# Shaping a minibinder against a bacterial DUF4844 domain-containing protein

The target, a DUF4844 domain-containing protein: MPHQAAAECLSRLMGQDHFAVDPATIYTGVHDPRERLAMNARFDRALAALRDAARDGATPRTCLDLIDRHLAGFARVELDTEDAERVAECFEMAMDCLGIESSEGVLNRWLYGFDL

The starting binder, 93 residues long: MSRENAERAARPMLDRALRVVERLGDVEAAIYSIARFALPGPSRRRFYEDPELFDRIAEKLARAREPGLPEEERERLRRELIELIIEVLERYR

Structure prediction before any mutation:
């Protein structure tokens, strides 16, 4: 039952424009429309993988490993600070769907380049 | 956590908090944003329930948004906020 609710939560995140301007969170959006489309598609692929893993009853560790792999596709060094923070926020929303309270360093290492 | 890593992380965390205050005028939202990427969920909740550190950071963020703040005072507040953020990371990591 909890993994079906997680999958439904992840499905609701899919297909949204996560990288448009978001006044509620001060995010000013990805400027280049092609980059914005690619980033949304990449996050949708991550969400689909996590949704499928949740339906299969994957452990939190397995889900974090999936997040880690998909974060690698966002090429942190090519993102400005606000865009990188938005990517991390998106994966936190996915973690919330999965009931995962700690990324165990996955987000911190990607975002800052070191453990906290 | 090494002190060096905490100092390196505190700068972008403060920069984000100051952007939140400037753009939204919401000091509490800014503080919530500070811990979001640095602390796991249980640690974030413990920080949010610590009124001493929370209120000290809130007071300084509120002062930092004042129009016409002299550059020397802005720099002092920034240094003080960095130390408070480091204290949060050391206590709640």
């Amino acid at each position: 039952m909890p993994h079906q609710a997680a999958a439904e939560c992840l499905s609701r995140l899919m297909g949204q424009d996560h990288f448009a301007v978001d006044p509620a969170t001060i995010y000013t959006g990805v400027h280049d429309p092609r980059e914005r489309l690619a980033m949304n598609a990449r996050f949708d692929r991550a969400l689909a993988a996590l949704r499928d893993a949740a339906r299969d009853g994957a452990t939190p560790r397995t889900c974090l490993d999936l997040i880690d792999r998909h974060l690698a596709g966002f090429a942190r060094v090519e993102l400005d600070t606000e865009d990188a923070e938005r990517v991390a926020e998106c994966f936190e929303m996915a973690m919330d769907c999965l009931g995962i309270e700690s990324s165990e360093g996955v987000l911190n290492r990607w975002l800052y380049g070191f453990d906290l | 956590m090494s002190r060096e890593n905490a100092e390196r992380a505190a700068r972008p965390m403060l920069d984000r908090a100051l952007r939140v205050v400037e753009r939204l005028g919401d000091v509490e939202a800014a503080i919530y944003s500070i811990a979001r990427f640095a602390l796991p969920g249980p640690s974030r909740r413990r920080f949010y329930e610590d009124p001493e550190l929370f209120d000290r950071i809130a007071e300084k963020l509120a002062r930092a948004r004042e129009p016409g703040l002299p550059e020397e005072e802005r720099e002092r507040l920034r240094r003080e906020l960095i130390e408070l953020i480091i204290e949060v990371l050391e206590r709640y990591r």

The site has an acidic stretch, formed by target Glu82, Glu85, Glu89, Glu92 and Asp96, with Glu101 in a nearby loop. The target also offers hydrophobic surface at Ile26 and near its C terminus, at Leu111, Tyr112, Phe114 and Leu116.

Every structure and binding effect described here is computed, not measured. Each candidate adds mutations to the parent, the best binder so far.

## Helix 1 and the start of helix 3

Problem 1. In helix 1, binder Asn5 hydrogen-bonds to the backbone of target Asp115, while binder Arg16 forms salt bridges with target Glu85 and Glu89. What do N5Y and R16V do together?

Solution. The candidate scores below the parent, with no reliable placement on the target. Valine cannot pair with glutamates, a plausible cost, though the tyrosine may contribute.

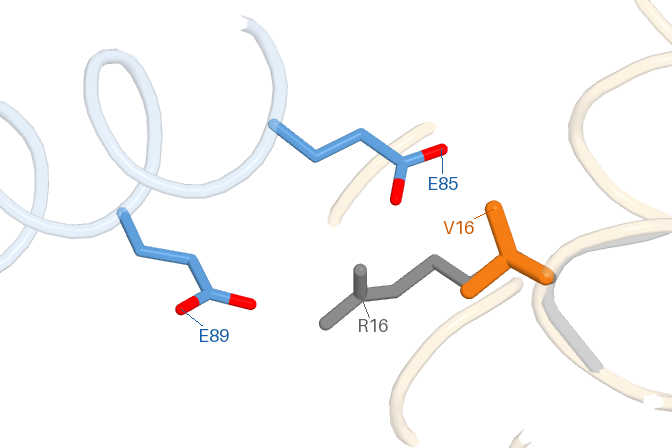
R16V laid onto the parent's pose, with the old side chain gray, the new one orange, and target Glu85 and Glu89 blue. These views use one predicted model apiece and draw its polar contacts as dashes; the text counts only contacts that most of the models share.

Problem 2. Binder Arg8 rests against target Phe114, two helical turns from binder Arg16 and its salt bridges. How does R8W with R16H fare?

Solution. It comes out behind in the prediction, and its binding mode is uncertain. Short and mostly neutral, histidine probably replaces arginine poorly, but neither mutation is tested alone.

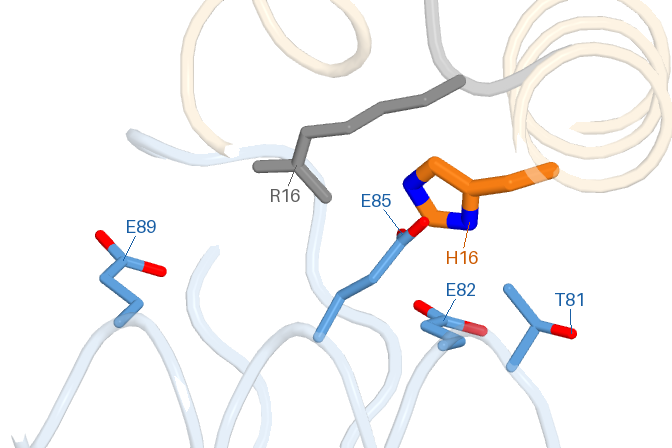
R16H beside target Glu82, Glu85 and Glu89.

Problem 3. Binder Gly41, in helix 3, shares a backbone hydrogen bond with target Glu101, and binder Asn5 bonds to target Asp115. What follows from N5L with G41K?

Solution. Predicted affinity rises sharply, and this becomes the parent. Binder Leu5 packs against target Phe114, while binder Lys41 keeps the backbone bond and adds a salt bridge to target Asp96. Either gain could outweigh the packing that binder Phe37 loses with target Ala88 and Glu89.

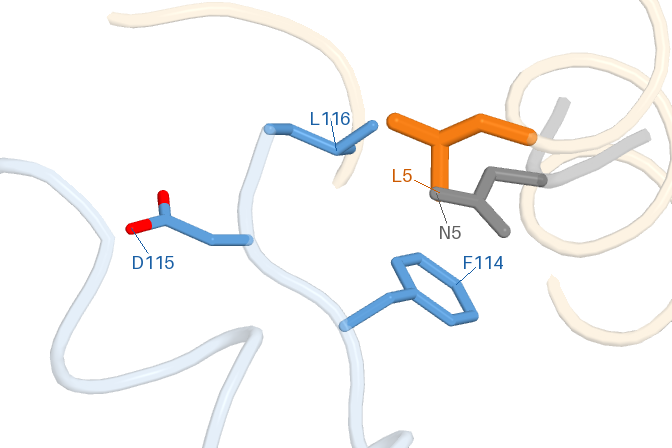
N5L with target Phe114, Asp115 and Leu116.

Problem 4. Binder Met13, in helix 1, only grazes target Leu116. What does M13L do?

Solution. It is predicted to be advantageous and is carried forward. Binder Leu13 merely brushes target Tyr112, so its own contacts explain little. The effect may be indirect, since binder Phe37 now lies against target Glu85 and Glu89.

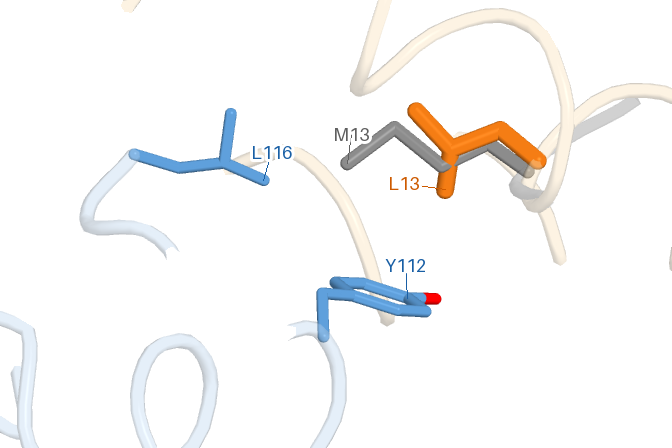
M13L near target Tyr112 and Leu116.

## The acidic stretch and its flanks

Problem 5. Binder Arg23, in helix 1, contacts target Ile26 and pairs with target Glu82. Binder Arg36, in helix 2, pairs with target Glu89. What happens with R23Y and R36E?

Solution. The pair is predicted to be severely damaging, leaving no dependable model of the complex. Removing both positive charges and placing a carboxylate among the target's glutamates probably trades attraction for repulsion.

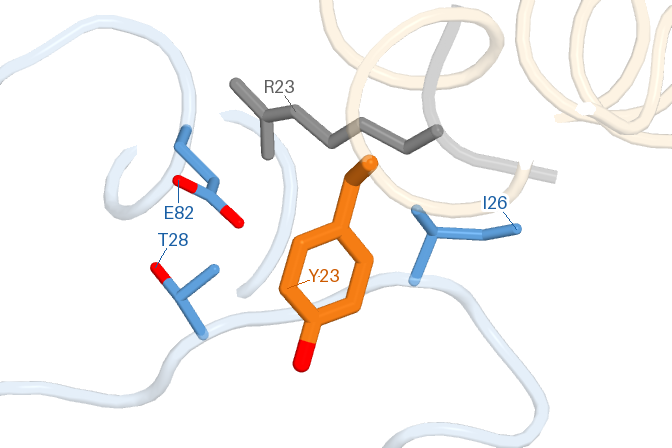
R23Y with target Ile26, Thr28 and Glu82.

Problem 6. Binder Leu5 and Ala9 both touch target Phe114, and the alanine also meets target Leu116. Where does L5M with A9E land?

Solution. It scores far below the parent and finds no clear docking arrangement. A charged glutamate probably suits this hydrophobic spot poorly, although the methionine cannot be cleared.

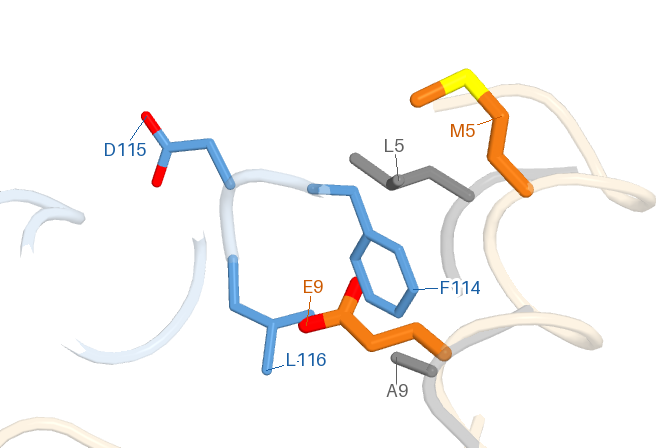
A9E and L5M laid onto the parent's pose, by target Phe114, Asp115 and Leu116.

Problem 7. Binder Lys41 pairs with target Asp96. The binder's last residue, Arg93, leans on target Leu116 and hydrogen-bonds to its backbone. What do K41N and R93M bring?

Solution. Predicted affinity falls steeply, and the new contacts cannot be trusted. Both replacements are neutral, so lost polar interactions at either position could be responsible.

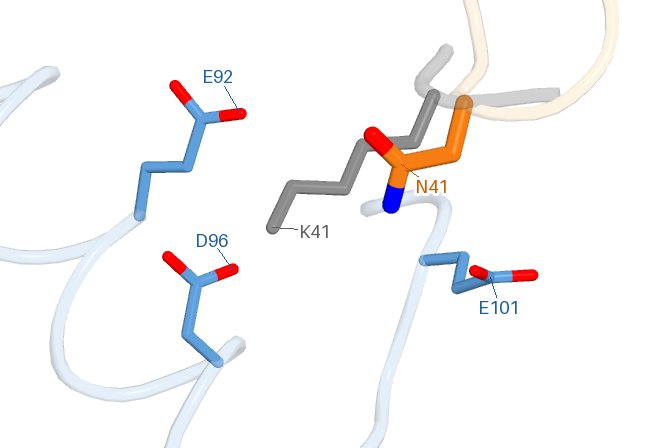
K41N laid onto the parent's pose, near target Glu92, Asp96 and Glu101.

Problem 8. Binder Arg16 still bridges target Glu85 and Glu89. What does R16V do alone?

Solution. It is predicted to destabilize the complex greatly, and no convincing pose emerges. This time the cost belongs to position 16, where a short, neutral valine presumably lacks the reach and charge to engage the glutamates.

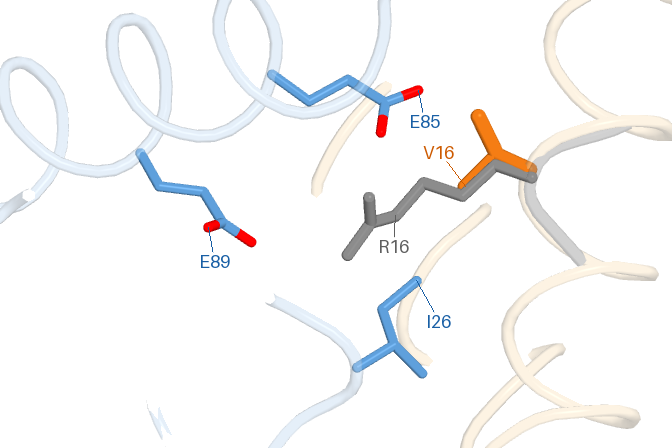
R16V laid onto the parent's pose, with target Ile26, Glu85 and Glu89.

## Helix 2 and its neighbours in helix 1

Problem 9. Binder Pro12, in helix 1, touches target Tyr112, and binder Arg36 pairs with target Glu89. How do P12L and R36F change matters?

Solution. The candidate comes out ahead in the prediction and becomes the parent. Binder Leu12 reaches both target Tyr112 and Phe114, while binder Phe36 lies along target Glu89 and Glu92. Binder Arg8 also gains a hydrogen bond to the backbone of target Tyr112, and binder Arg16 meets target Ile26. Broader packing is the likely benefit, though neither mutation can claim it alone.

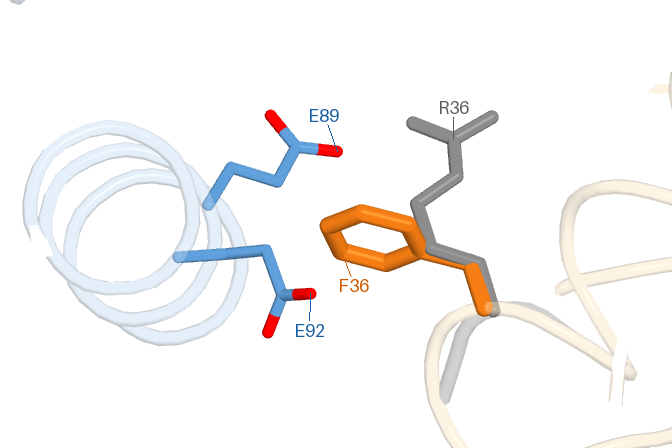
R36F beside target Glu89 and Glu92.

Problem 10. Binder Arg8 now contacts target Tyr112 and Phe114, and binder Phe36 covers target Glu89 and Glu92. What comes of R8E with F36R?

Solution. The pair is predicted to be tolerated, scoring about level with the parent, which is retained. Binder Glu8 loses the hydrogen bond but still touches target Phe114. Binder Arg36 packs against target Glu89 and forms salt bridges with both glutamates, suggesting that arginine and phenylalanine can each serve here.

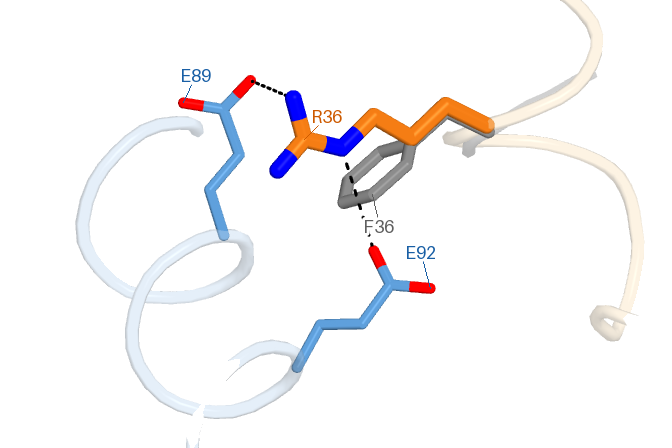
F36R with target Glu89 and Glu92.

Problem 11. Binder Phe36 lays its ring against those same target glutamates. What about a different ring, through F36H?

Solution. Predicted affinity drops a long way. Binder His36 hydrogen-bonds to target Glu92, but the packing disappears, and binder Arg16 leaves target Ile26. Since phenylalanine and arginine both cover target Glu89 in this background, that coverage may matter more than a hydrogen bond.

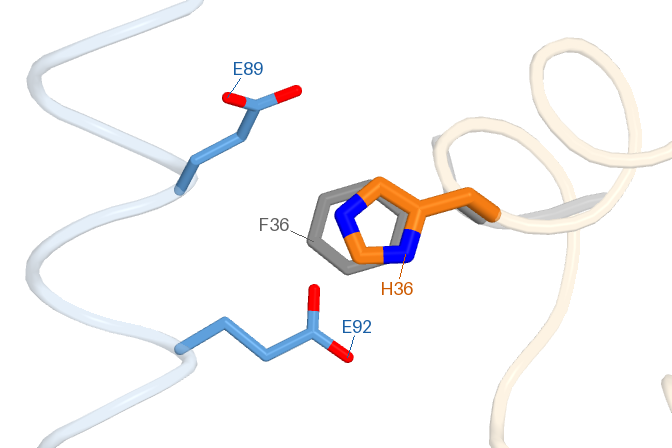
F36H near target Glu89 and Glu92.

Problem 12. Binder Phe37, in helix 2, sits against target Glu85, Glu89 and Leu111, and binder Leu5 against target Phe114. What is the effect of L5V with F37N?

Solution. They are predicted to be highly damaging, and the binder's position becomes uncertain. Both side chains shrink and one turns polar, probably sacrificing hydrophobic contact.

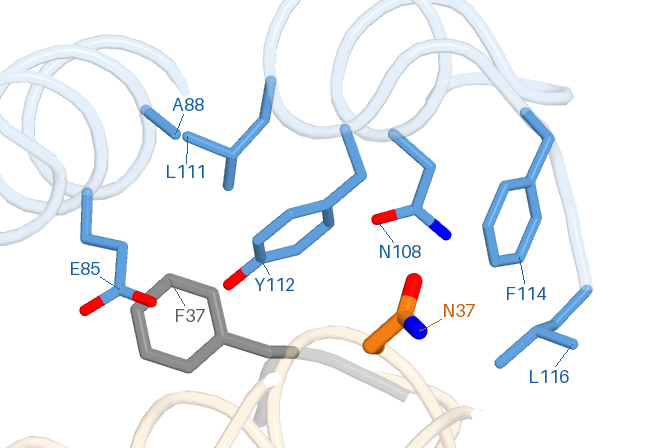
F37N among target Glu85, Ala88, Leu111 and Tyr112.

## The target's Ile26 loop and C-terminal tail

Problem 13. Binder Leu24, in helix 1, touches target Ile26, while binder Arg8 contacts target Tyr112 and Phe114. How does R8E with L24Y compare?

Solution. It comes out far behind in the prediction, without a trustworthy pose. R8E is tolerated alongside F36R, so suspicion falls on the tyrosine, which may be too bulky for the target's loop.

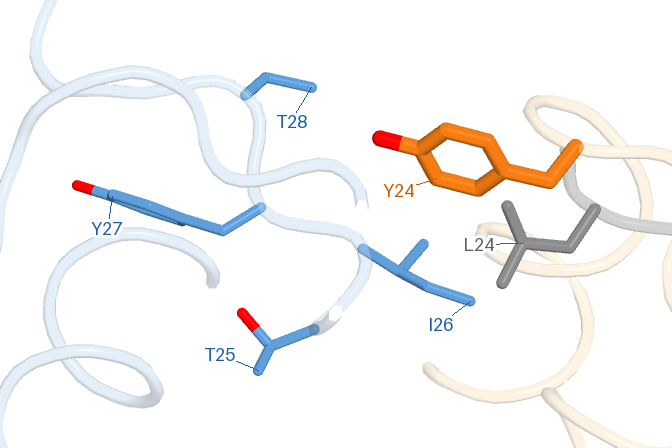
L24Y beside target Thr25, Ile26, Tyr27 and Thr28.

Problem 14. Binder Arg23 bonds to the backbone of target Ile26 and pairs with target Glu82, while binder Leu5 meets target Phe114. What do L5I and R23P produce?

Solution. The candidate scores far below the parent, with its contacts unresolved. Proline cannot make arginine's polar interactions and tends to disrupt helices, making it the likelier cause, though isoleucine's share is unknown.

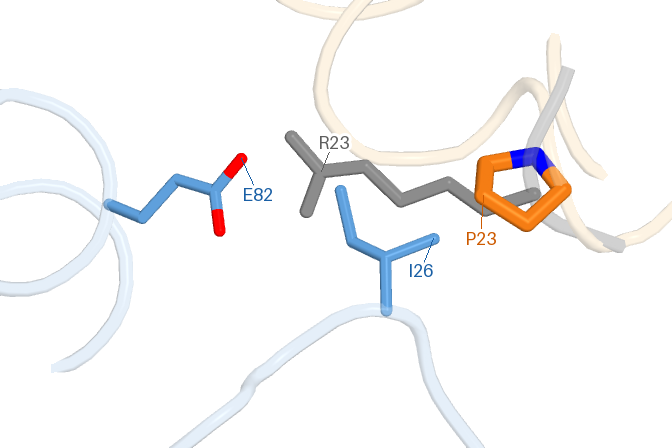
R23P laid onto the parent's pose, with target Ile26 and Glu82.

Problem 15. Binder Met1, ahead of helix 1, rests on target Leu116. What does M1R do?

Solution. It is predicted to be tolerated, with no clear gain, so the parent stays. Binder Arg1 keeps the packing and adds hydrogen bonds to the backbone of target Asp115 and Leu116. Between chain ends, such bonds may do little more than replace bonds to water.

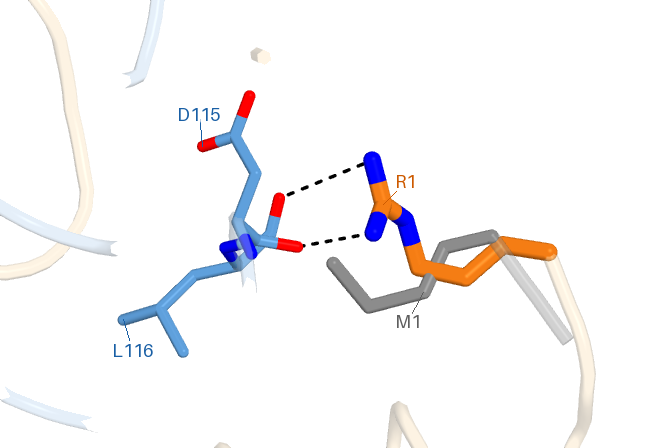
M1R with target Asp115 and Leu116.

Problem 16. Binder Phe37 touches target Glu85, Glu89 and Leu111. Binder Arg93 holds target Leu116 and, in this parent, pairs with target Asp115. What results from F37M with R93L?

Solution. They are predicted to destabilize the complex severely. Binder Met37 retains only target Glu85, and binder Leu93 touches target Leu116 without any polar bonds. Binder Arg8 also loses its bond to target Tyr112, and binder Arg16 its contact with target Ile26. Hydrophobic character alone seems insufficient at one or both positions.

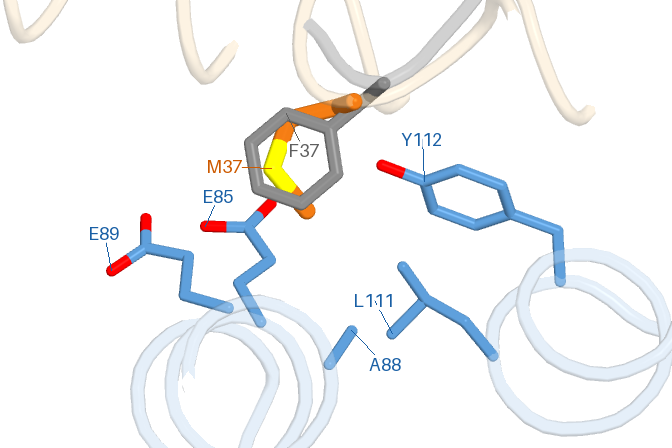
F37M among target Glu85, Glu89 and Leu111.

Problem 17. Binder Leu12 lies against target Tyr112 and Phe114, and binder Arg93 engages target Asp115 and Leu116. How does L12Y with R93V turn out?

Solution. Predicted affinity falls sharply, and no credible arrangement is found. Tyrosine may crowd the target's rings, while valine cannot form the salt bridge.

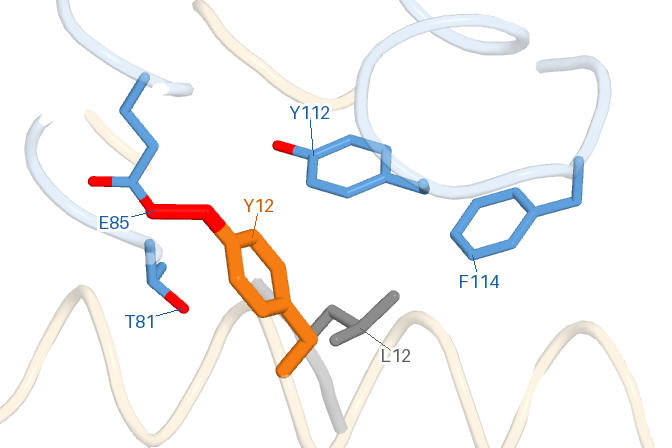
L12Y near target Thr81, Glu85, Tyr112 and Phe114.

Problem 18. Binder Val20, in helix 1, touches target Ile26, while binder Arg93 holds the target's tail. What about V20I with R93Y?

Solution. The pair is predicted to be strongly damaging, with the binding geometry in doubt. Every candidate replacing binder Arg93 fares badly, hinting that its polar contacts matter, but each carries another mutation.

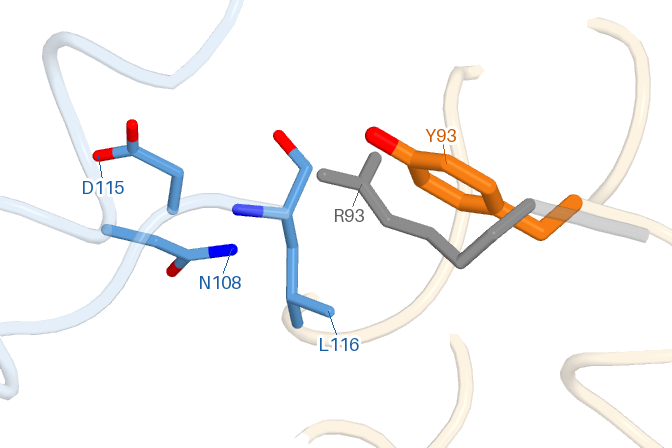
R93Y with target Asn108, Asp115 and Leu116.

## The whole interface

The best design is candidate 9, which carries N5L, P12L, M13L, R36F and G41K. It scores far above the start, and its interface is modelled with confidence.

Its sequence: MSRELAERAARLLLDRALRVVERLGDVEAAIYSIAFFALPKPSRRRFYEDPELFDRIAEKLARAREPGLPEEERERLRRELIELIIEVLERYR

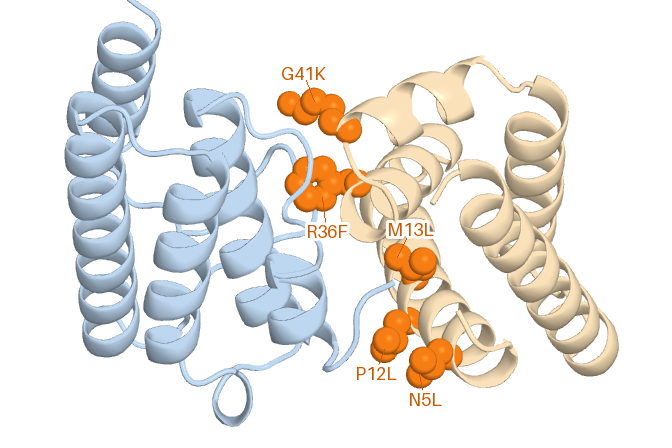
The final complex, with the target pale blue, the binder pale orange, and side chains that differ from the start as orange spheres.

The predictions favor long, positive side chains facing the acidic stretch. The firmest case is binder Arg16, opposite target Glu85 and Glu89. Binder Arg19, Arg23, Lys41, Arg44 and Arg45 extend that pattern, and binder Arg93 pairs with target Asp115.

They also favor nonpolar side chains of modest size on the hydrophobic patches: binder Leu5, Ala9, Leu12 and Leu13 against the target's tail, and binder Val20 and Leu24 against target Ile26. In helix 2, they favor keeping phenylalanine at 37, with phenylalanine or perhaps arginine at 36 to lie along the target's glutamates. Binder positions 1 and 8 appear more forgiving.

The clearest things to avoid are valine at 16 and histidine at 36. Paired mutations also argue, less directly, against acidic residues at 9 or 36, tyrosine at 12 or 24, proline at 23, and replacing binder Phe37 or Arg93.